The target is an N-formylglutamate amidohydrolase from Alphaproteobacteria.

Target sequence: MKTLDPVLPTCFRPEGSGGALILCDHASNHIPPALDGLGLDPEYLDCHIAVDIGAATVSERLSYLLDAPAILANVSRLVVDPNRDPHTQNPIPQTSDGVDIPGNQGLSAAQRTARLDAYFHPYHRACEDQRAAMMAAGQKPVVIGLHSFTPVMNGIARPWEIGFLYAGDDRLYRSMRGPLAQEWGLNVGDNELFRDRALLQHAPAWRSAWIDAGYHRATSGSDW

Starting nanobody (VHH), numbered sequentially rather than by an antibody scheme: QWQLVESGGGLVQAGGSLRLSCTASGFTFSNALFGWYRQTAGNEREWVAFIFVLGSTEYADSVKGRFTISRDNAKNTVYLQMNSLKPEDTAVYYCAADQTVTTTRRGPREMYWGQGTPVTVSS

Folding the sequences together gives this model.
Amino acid sequence: MKTLDPVLPTCFRPEGSGGALILCDHASNHIPPALDGLGLDPEYLDCHIAVDIGAATVSERLSYLLDAPAILANVSRLVVDPNRDPHTQNPIPQTSDGVDIPGNQGLSAAQRTARLDAYFHPYHRACEDQRAAMMAAGQKPVVIGLHSFTPVMNGIARPWEIGFLYAGDDRLYRSMRGPLAQEWGLNVGDNELFRDRALLQHAPAWRSAWIDAGYHRATSGSDW
Amino acid sequence: QWQLVESGGGLVQAGGSLRLSCTASGFTFSNALFGWYRQTAGNEREWVAFIFVLGSTEYADSVKGRFTISRDNAKNTVYLQMNSLKPEDTAVYYCAADQTVTTTRRGPREMYWGQGTPVTVSS
């Protein structure tokens, strides 16, 4: 069995004190060399199935503006999706948005464990360690999962322009919903993106909110 | 020891161009946010431009469309291309760095400054 080398996340501003912790699970389209591009046409690595387009850049900018730590995953969601619970979900997709992923077919239990150990657990450990350090310093950070999304996925239209996803801590949603809808005229989603995927039932309790920064694409037949 | 050295300043006529350079040493260049600031006598330093680790840029309104910030990580150098220069662009230009990235948790935030390079735009 080929050993996989860990790929650690990037952390911006780990000493930030602005009251937020930004997590960007889908920040990278990187496929570690040991996985031989997952057998995909390289063009798919620039698509939403592989990475949340623009989310890494927005995460860095928010980290600066808020003086807040931001942790960005450095492995594509196609390799192992850190936003899927490995006990109740399949974090290694065999297909995504109608695209077969050749390098993910027929994986053994040992191969699945190797990916979790190299890419999934180190990312989550870094997130937990950062949150714990902030708590130890007397902070109560609002944990923000930052994503971009396509307007249509798996044939389901998503009409909201910005969405909030939360498991138990709705402080951010309660504070922002009114101004976003009333002052800025945005169509605000309330946990709409993950309900049909059952993701909120398995999100860690310490995550306060997920802000899906809607990735709106010019619709001359392309998706962002 | 962190060091930023600016160069490329000088005298130029209005409408002209200059390219400033800032060479960095003593830290991991690719992990830093870089900026240009400028200062006239008796005034506080004015922000001009940022270039972020992931490559996005921001500009002050007064220079948008005329100035371009860029970075070359292989040469540890940040550039400011200044086009369509105006007399009000006359100032001492400073390079600044903020090392913000780690793969592990690291020490406190610090901003580092160069010595400045003077730019004079004659009318």

All structures and binding effects described here are predicted by computation, and none is measured experimentally.

The first mutant combines V53D in CDR2 with D98W in CDR3, and predicted affinity decreases sharply relative to the starting design. Originally, V53 rests against target F12 and hydrogen bonds through its backbone to target E60, while D98 forms a salt bridge with target R13. The mutant cannot be placed reliably on the target. Aspartate at 53 would bring a negative charge beside an aromatic ring and an acid, and tryptophan at 98 cannot keep the salt bridge, so either mutation could be responsible. The starting design remains the current lead.

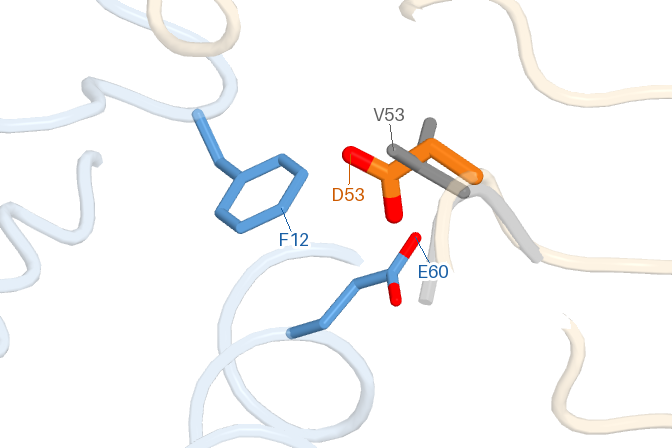
V53D near target F12 and E60, with the mutant laid onto the earlier pose, the old side chain in gray, the new one in orange and target residues in blue. Here and below, any dashes link polar atoms that lie close in one sampled model; the text counts only contacts that most of the models share.

Pairing F52H in CDR2 with T100S in CDR3 is predicted to destabilize the complex greatly. In the current lead, F52 lies against the target helix at E60, R61 and Y64, and T100 both packs against target R13 and shares a backbone hydrogen bond with it. No dependable binding mode emerges for the mutant. Histidine is smaller and more polar than phenylalanine, and serine lacks threonine's methyl group, so packing may suffer at either site. Neither mutation is kept.

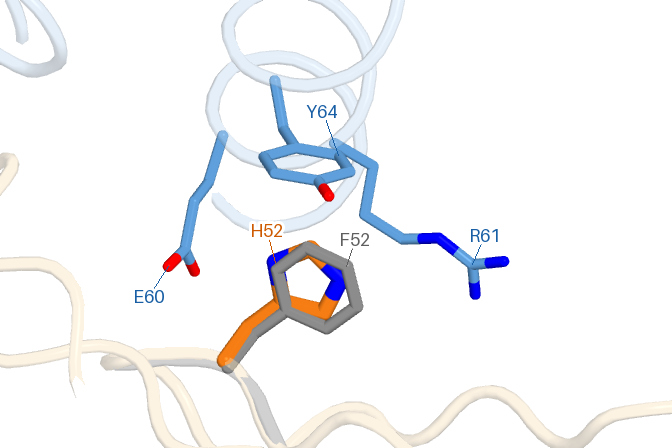
F52H with target E60, R61 and Y64.

The CDR2 mutant E58Y comes out behind in the prediction. Glutamate packs against target R61 and pairs with its charge, whereas tyrosine keeps only the packing. Elsewhere, binder L54 gains contact with target T57, and binder R105 loses its salt bridge to target E15. The lost charge pairs probably outweigh the added packing, and E58 stays.

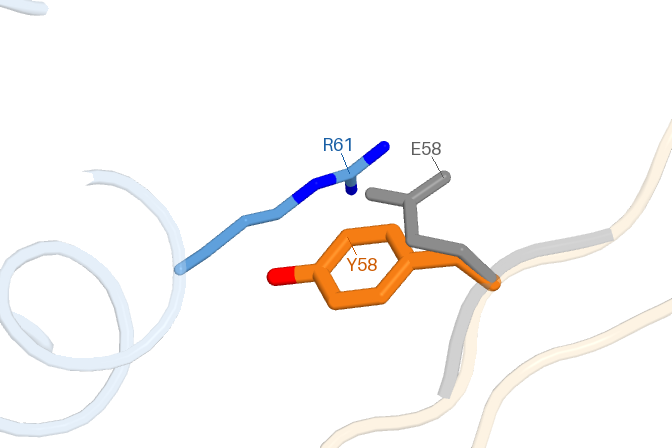
E58Y beside target R61, with the old binder laid onto the new pose.

With R106G in CDR3, predicted affinity is essentially unchanged. The arginine only grazes target E15, while the glycine forms a backbone hydrogen bond to it, and binder R109 also comes to rest against E15. The long side chain seems dispensable, but the new contacts bring no clear benefit here, so the starting design is still the current lead.

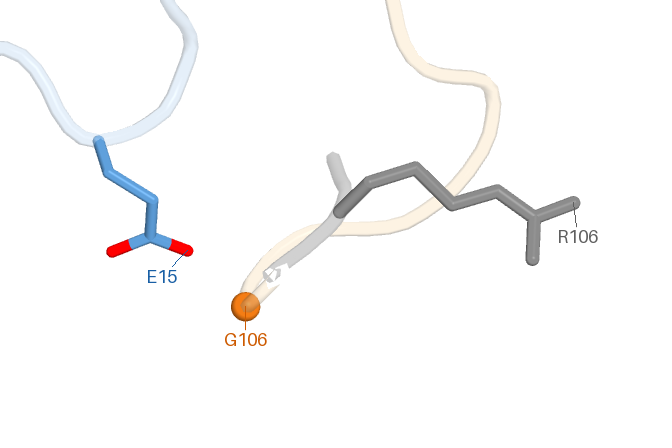
R106G beside target E15, with the old binder laid onto the new pose.

The next mutant carries D98E in CDR3, and predicted affinity increases. Both aspartate and glutamate form a salt bridge with target R13, so the kind of contact is the same. Glutamate's extra methylene may let the carboxylate reach this loop arginine with less strain. This mutant becomes the current lead.

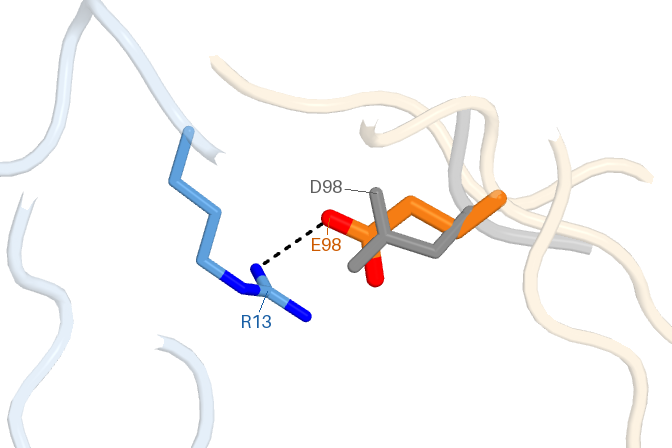
D98E with target R13.

A mutant with V53L in CDR2 and R105Q in CDR3 comes out far behind in the prediction. In the current lead, V53 contacts target F12 and E60, while R105 only brushes target E15. The mutant's position on the target is too uncertain for new contacts to be assigned. Leucine is hydrophobic but may fit poorly where the shorter, beta-branched valine sits, and glutamine removes a positive charge near an acid. Their effects cannot be separated, and both are dropped.

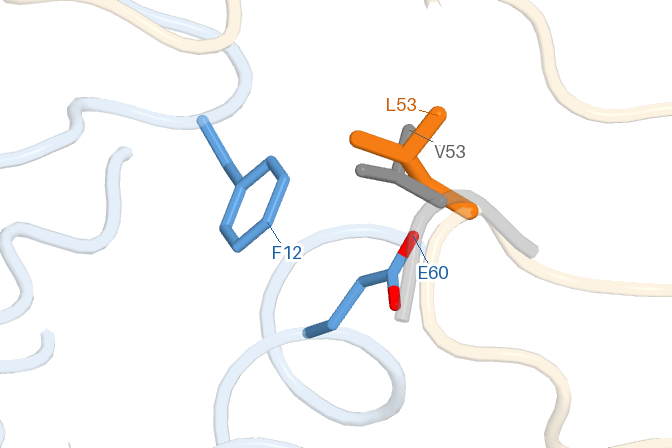
V53L with target F12 and E60.

T100F, in CDR3, is predicted to destabilize the complex. Phenylalanine preserves threonine's backbone hydrogen bond and packing with target R13, and it also reaches target F12, E60, S63 and Y64. The wider set of contacts does not explain the setback. One possibility is that the ring crowds the space between the target's strand and helix, where threonine fits comfortably. The current lead keeps T100.

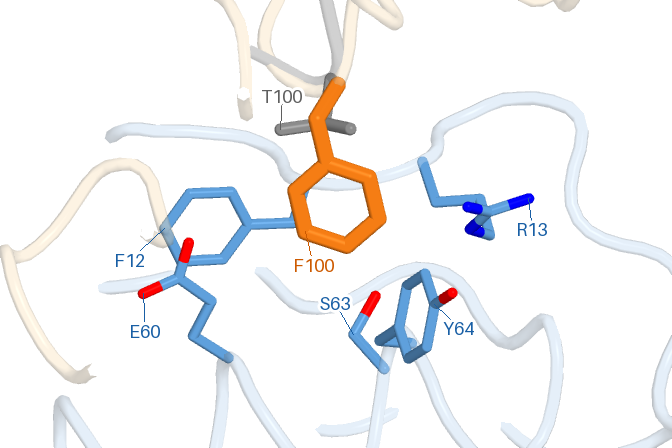
T100F among target F12, R13, E60, S63 and Y64.

When V53H in CDR2 is combined with V101M in CDR3, predicted affinity decreases steeply. Both valines lie against target F12 in the current lead, with V101 also touching target T10 and the V53 backbone bonding to target E60. The prediction offers no trustworthy arrangement for the mutant, which is discarded. Larger side chains may disrupt a close fit around F12. Aspartate, leucine and histidine at 53 each accompany a large loss, which suggests a preference for valine, although each comes with a second mutation.

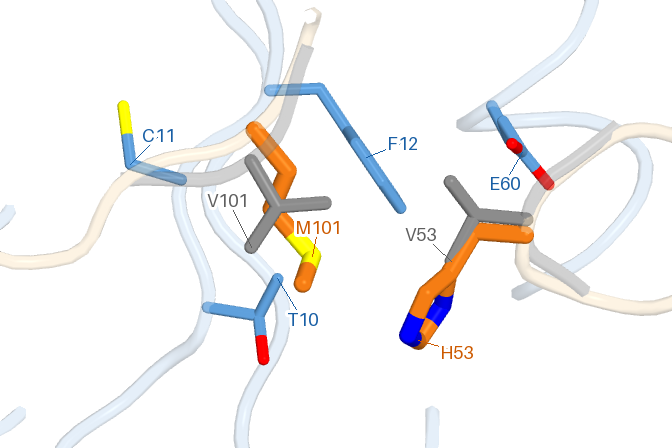
V101M and V53H with target T10, C11, F12 and E60.

Together, the CDR3 mutations Q99I and R106G are predicted to stabilize the complex. Position 99 makes no lasting target contact as either glutamine or isoleucine, and G106 again replaces a glancing contact with a backbone hydrogen bond to target E15. Isoleucine might favor an extended backbone between binder E98 and T100, which both engage target R13. However, Q99I is not tested alone, and the neutral result for R106G comes from a design without D98E, so the gain can be assigned only to the pair. Both join D98E in the current lead.

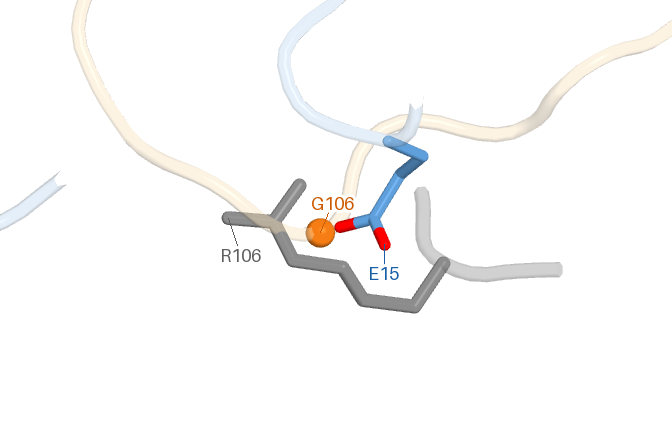
R106G with target E15.

The following mutant combines T100S with the reversion G106R, both in CDR3, and falls far behind in the prediction. Serine keeps the backbone hydrogen bond to target R13 but no longer packs against it. Arginine at 106 gives up the backbone hydrogen bond to target E15, and binder R105 loses its salt bridge to that residue. The loop's hold appears to loosen at both R13 and E15, though the share due to each mutation is unclear. The current lead is unchanged.

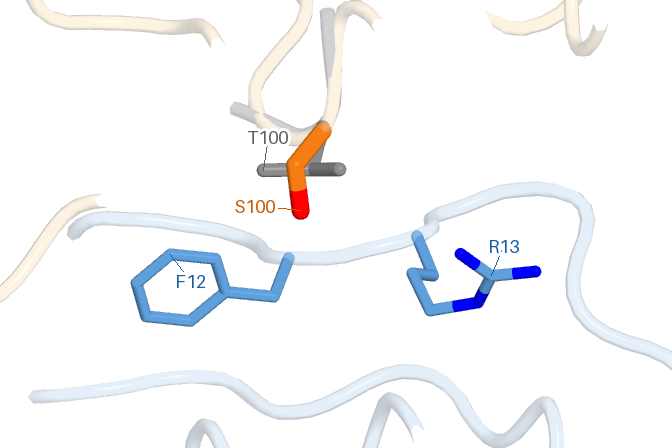
T100S with target F12 and R13.

With R105I in CDR3, predicted affinity decreases. In the current lead, R105 forms a salt bridge with target E15, hydrogen bonds to target Q130 and the backbone of target P14, and packs against target P14, E15 and A133. Isoleucine is left with only a packing contact to Q130. A short, nonpolar side chain apparently cannot replace the reach and charge that let arginine span this target loop and the neighboring helix. R105 is retained.

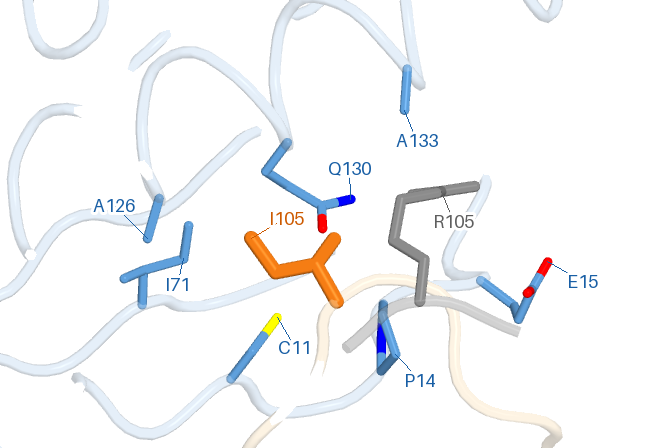
R105I with surrounding target residues, including P14, E15, Q130 and A133.

The CDR3 mutant G107R comes out ahead in the prediction. Glycine and arginine both make only marginal contact with target E15, so direct contacts do not account for the gain. Longer-range attraction to that acid or a less flexible loop could contribute, but both ideas are conjecture. G107R is carried forward in the current lead.

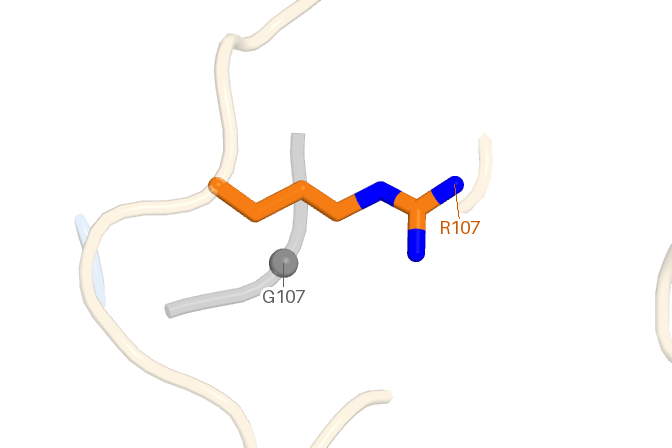
G107R, with no target residue close enough to be drawn.

Introduced alone, T100S is predicted to destabilize the complex substantially. The backbone hydrogen bond to target R13 survives, but the packing against R13 disappears. The nanobody also shifts on the target, and binder R105 stops packing against target E15 and A133. Removing one methyl group is thus enough for a large predicted loss, which suggests that it also contributes in the earlier double mutants containing T100S. Since phenylalanine also falls behind, threonine's compact, branched shape probably helps seat CDR3. The mutation is not kept.

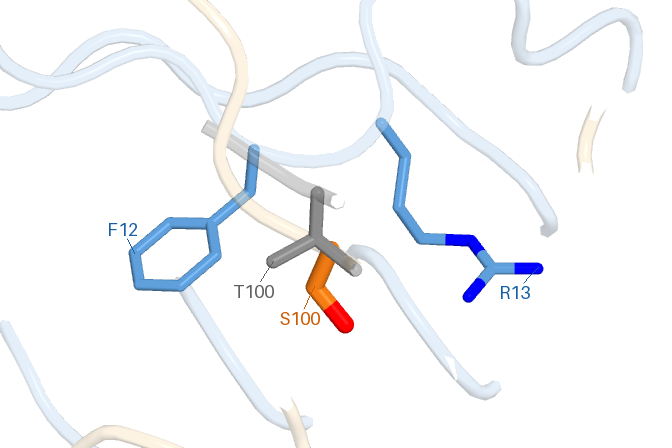
T100S beside target F12 and R13.

Combining L54T in CDR2 with T104S in CDR3 decreases predicted affinity. L54 packs against target F12, A56 and E60. Threonine keeps the contacts with A56 and E60, including the backbone hydrogen bond, and adds packing with target T57 and a further hydrogen bond to E60, but it loses F12. Position 104 only skims target P14 as either threonine or serine. Lost hydrophobic contact with F12 is a plausible cause, although a contribution from T104S cannot be excluded. Neither mutation is adopted.

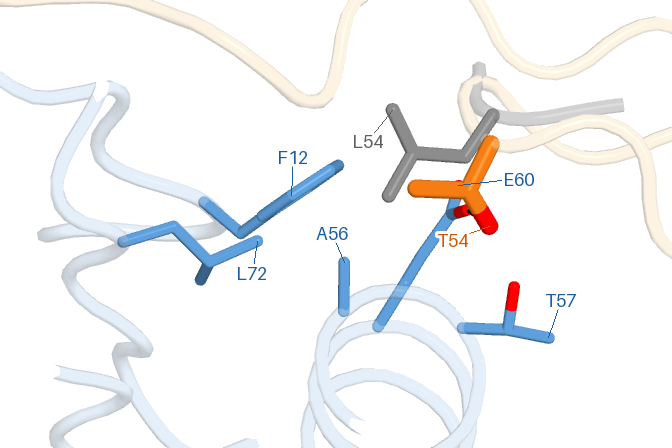
L54T with target F12, A56, T57, E60 and L72.

The best design overall carries D98E, Q99I, R106G and G107R, all in CDR3. It comes out far ahead of the starting design in the prediction, and its interface is modelled with confidence.

Final sequence: QWQLVESGGGLVQAGGSLRLSCTASGFTFSNALFGWYRQTAGNEREWVAFIFVLGSTEYADSVKGRFTISRDNAKNTVYLQMNSLKPEDTAVYYCAAEITVTTTRGRPREMYWGQGTPVTVSS

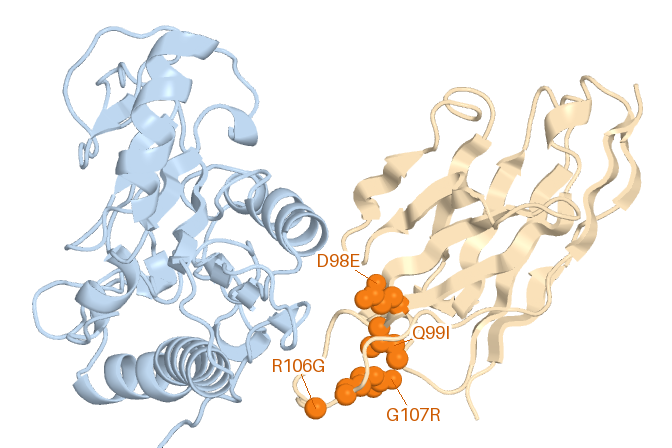
The final complex, with the target in pale blue, the binder in pale orange and the side chains that differ from the start as orange spheres.

Against this target, the predictions favor a binder that covers target F12 and the helix bearing E60, R61 and Y64 with closely fitting hydrophobic side chains. Binder V53, L54 and V101 surround F12, binder L33, F50 and F52 meet Y64, and the backbones of V53 and L54 hydrogen bond to E60. In CDR3, T100 and T102 pair backbone to backbone with target R13 and C11, respectively, and threonine at 100 is preferred over both serine and phenylalanine.

Around this core, the predictions favor complementary charges: glutamate at binder 58 for target R61, glutamate over aspartate at 98 for target R13, and arginine at 105 for target E15 and its neighbors. Binder R109 also pairs with target D67 in the final model, though no mutant tests it. Isoleucine at 99 together with glycine at 106 is favored, as is arginine at 107, for less certain reasons. The predictions argue against trading the salt bridges at 58 or 105 for packing, against shrinking or enlarging T100 and, on the weaker evidence of double mutants, against placing polar or bulkier residues in the hydrophobic core.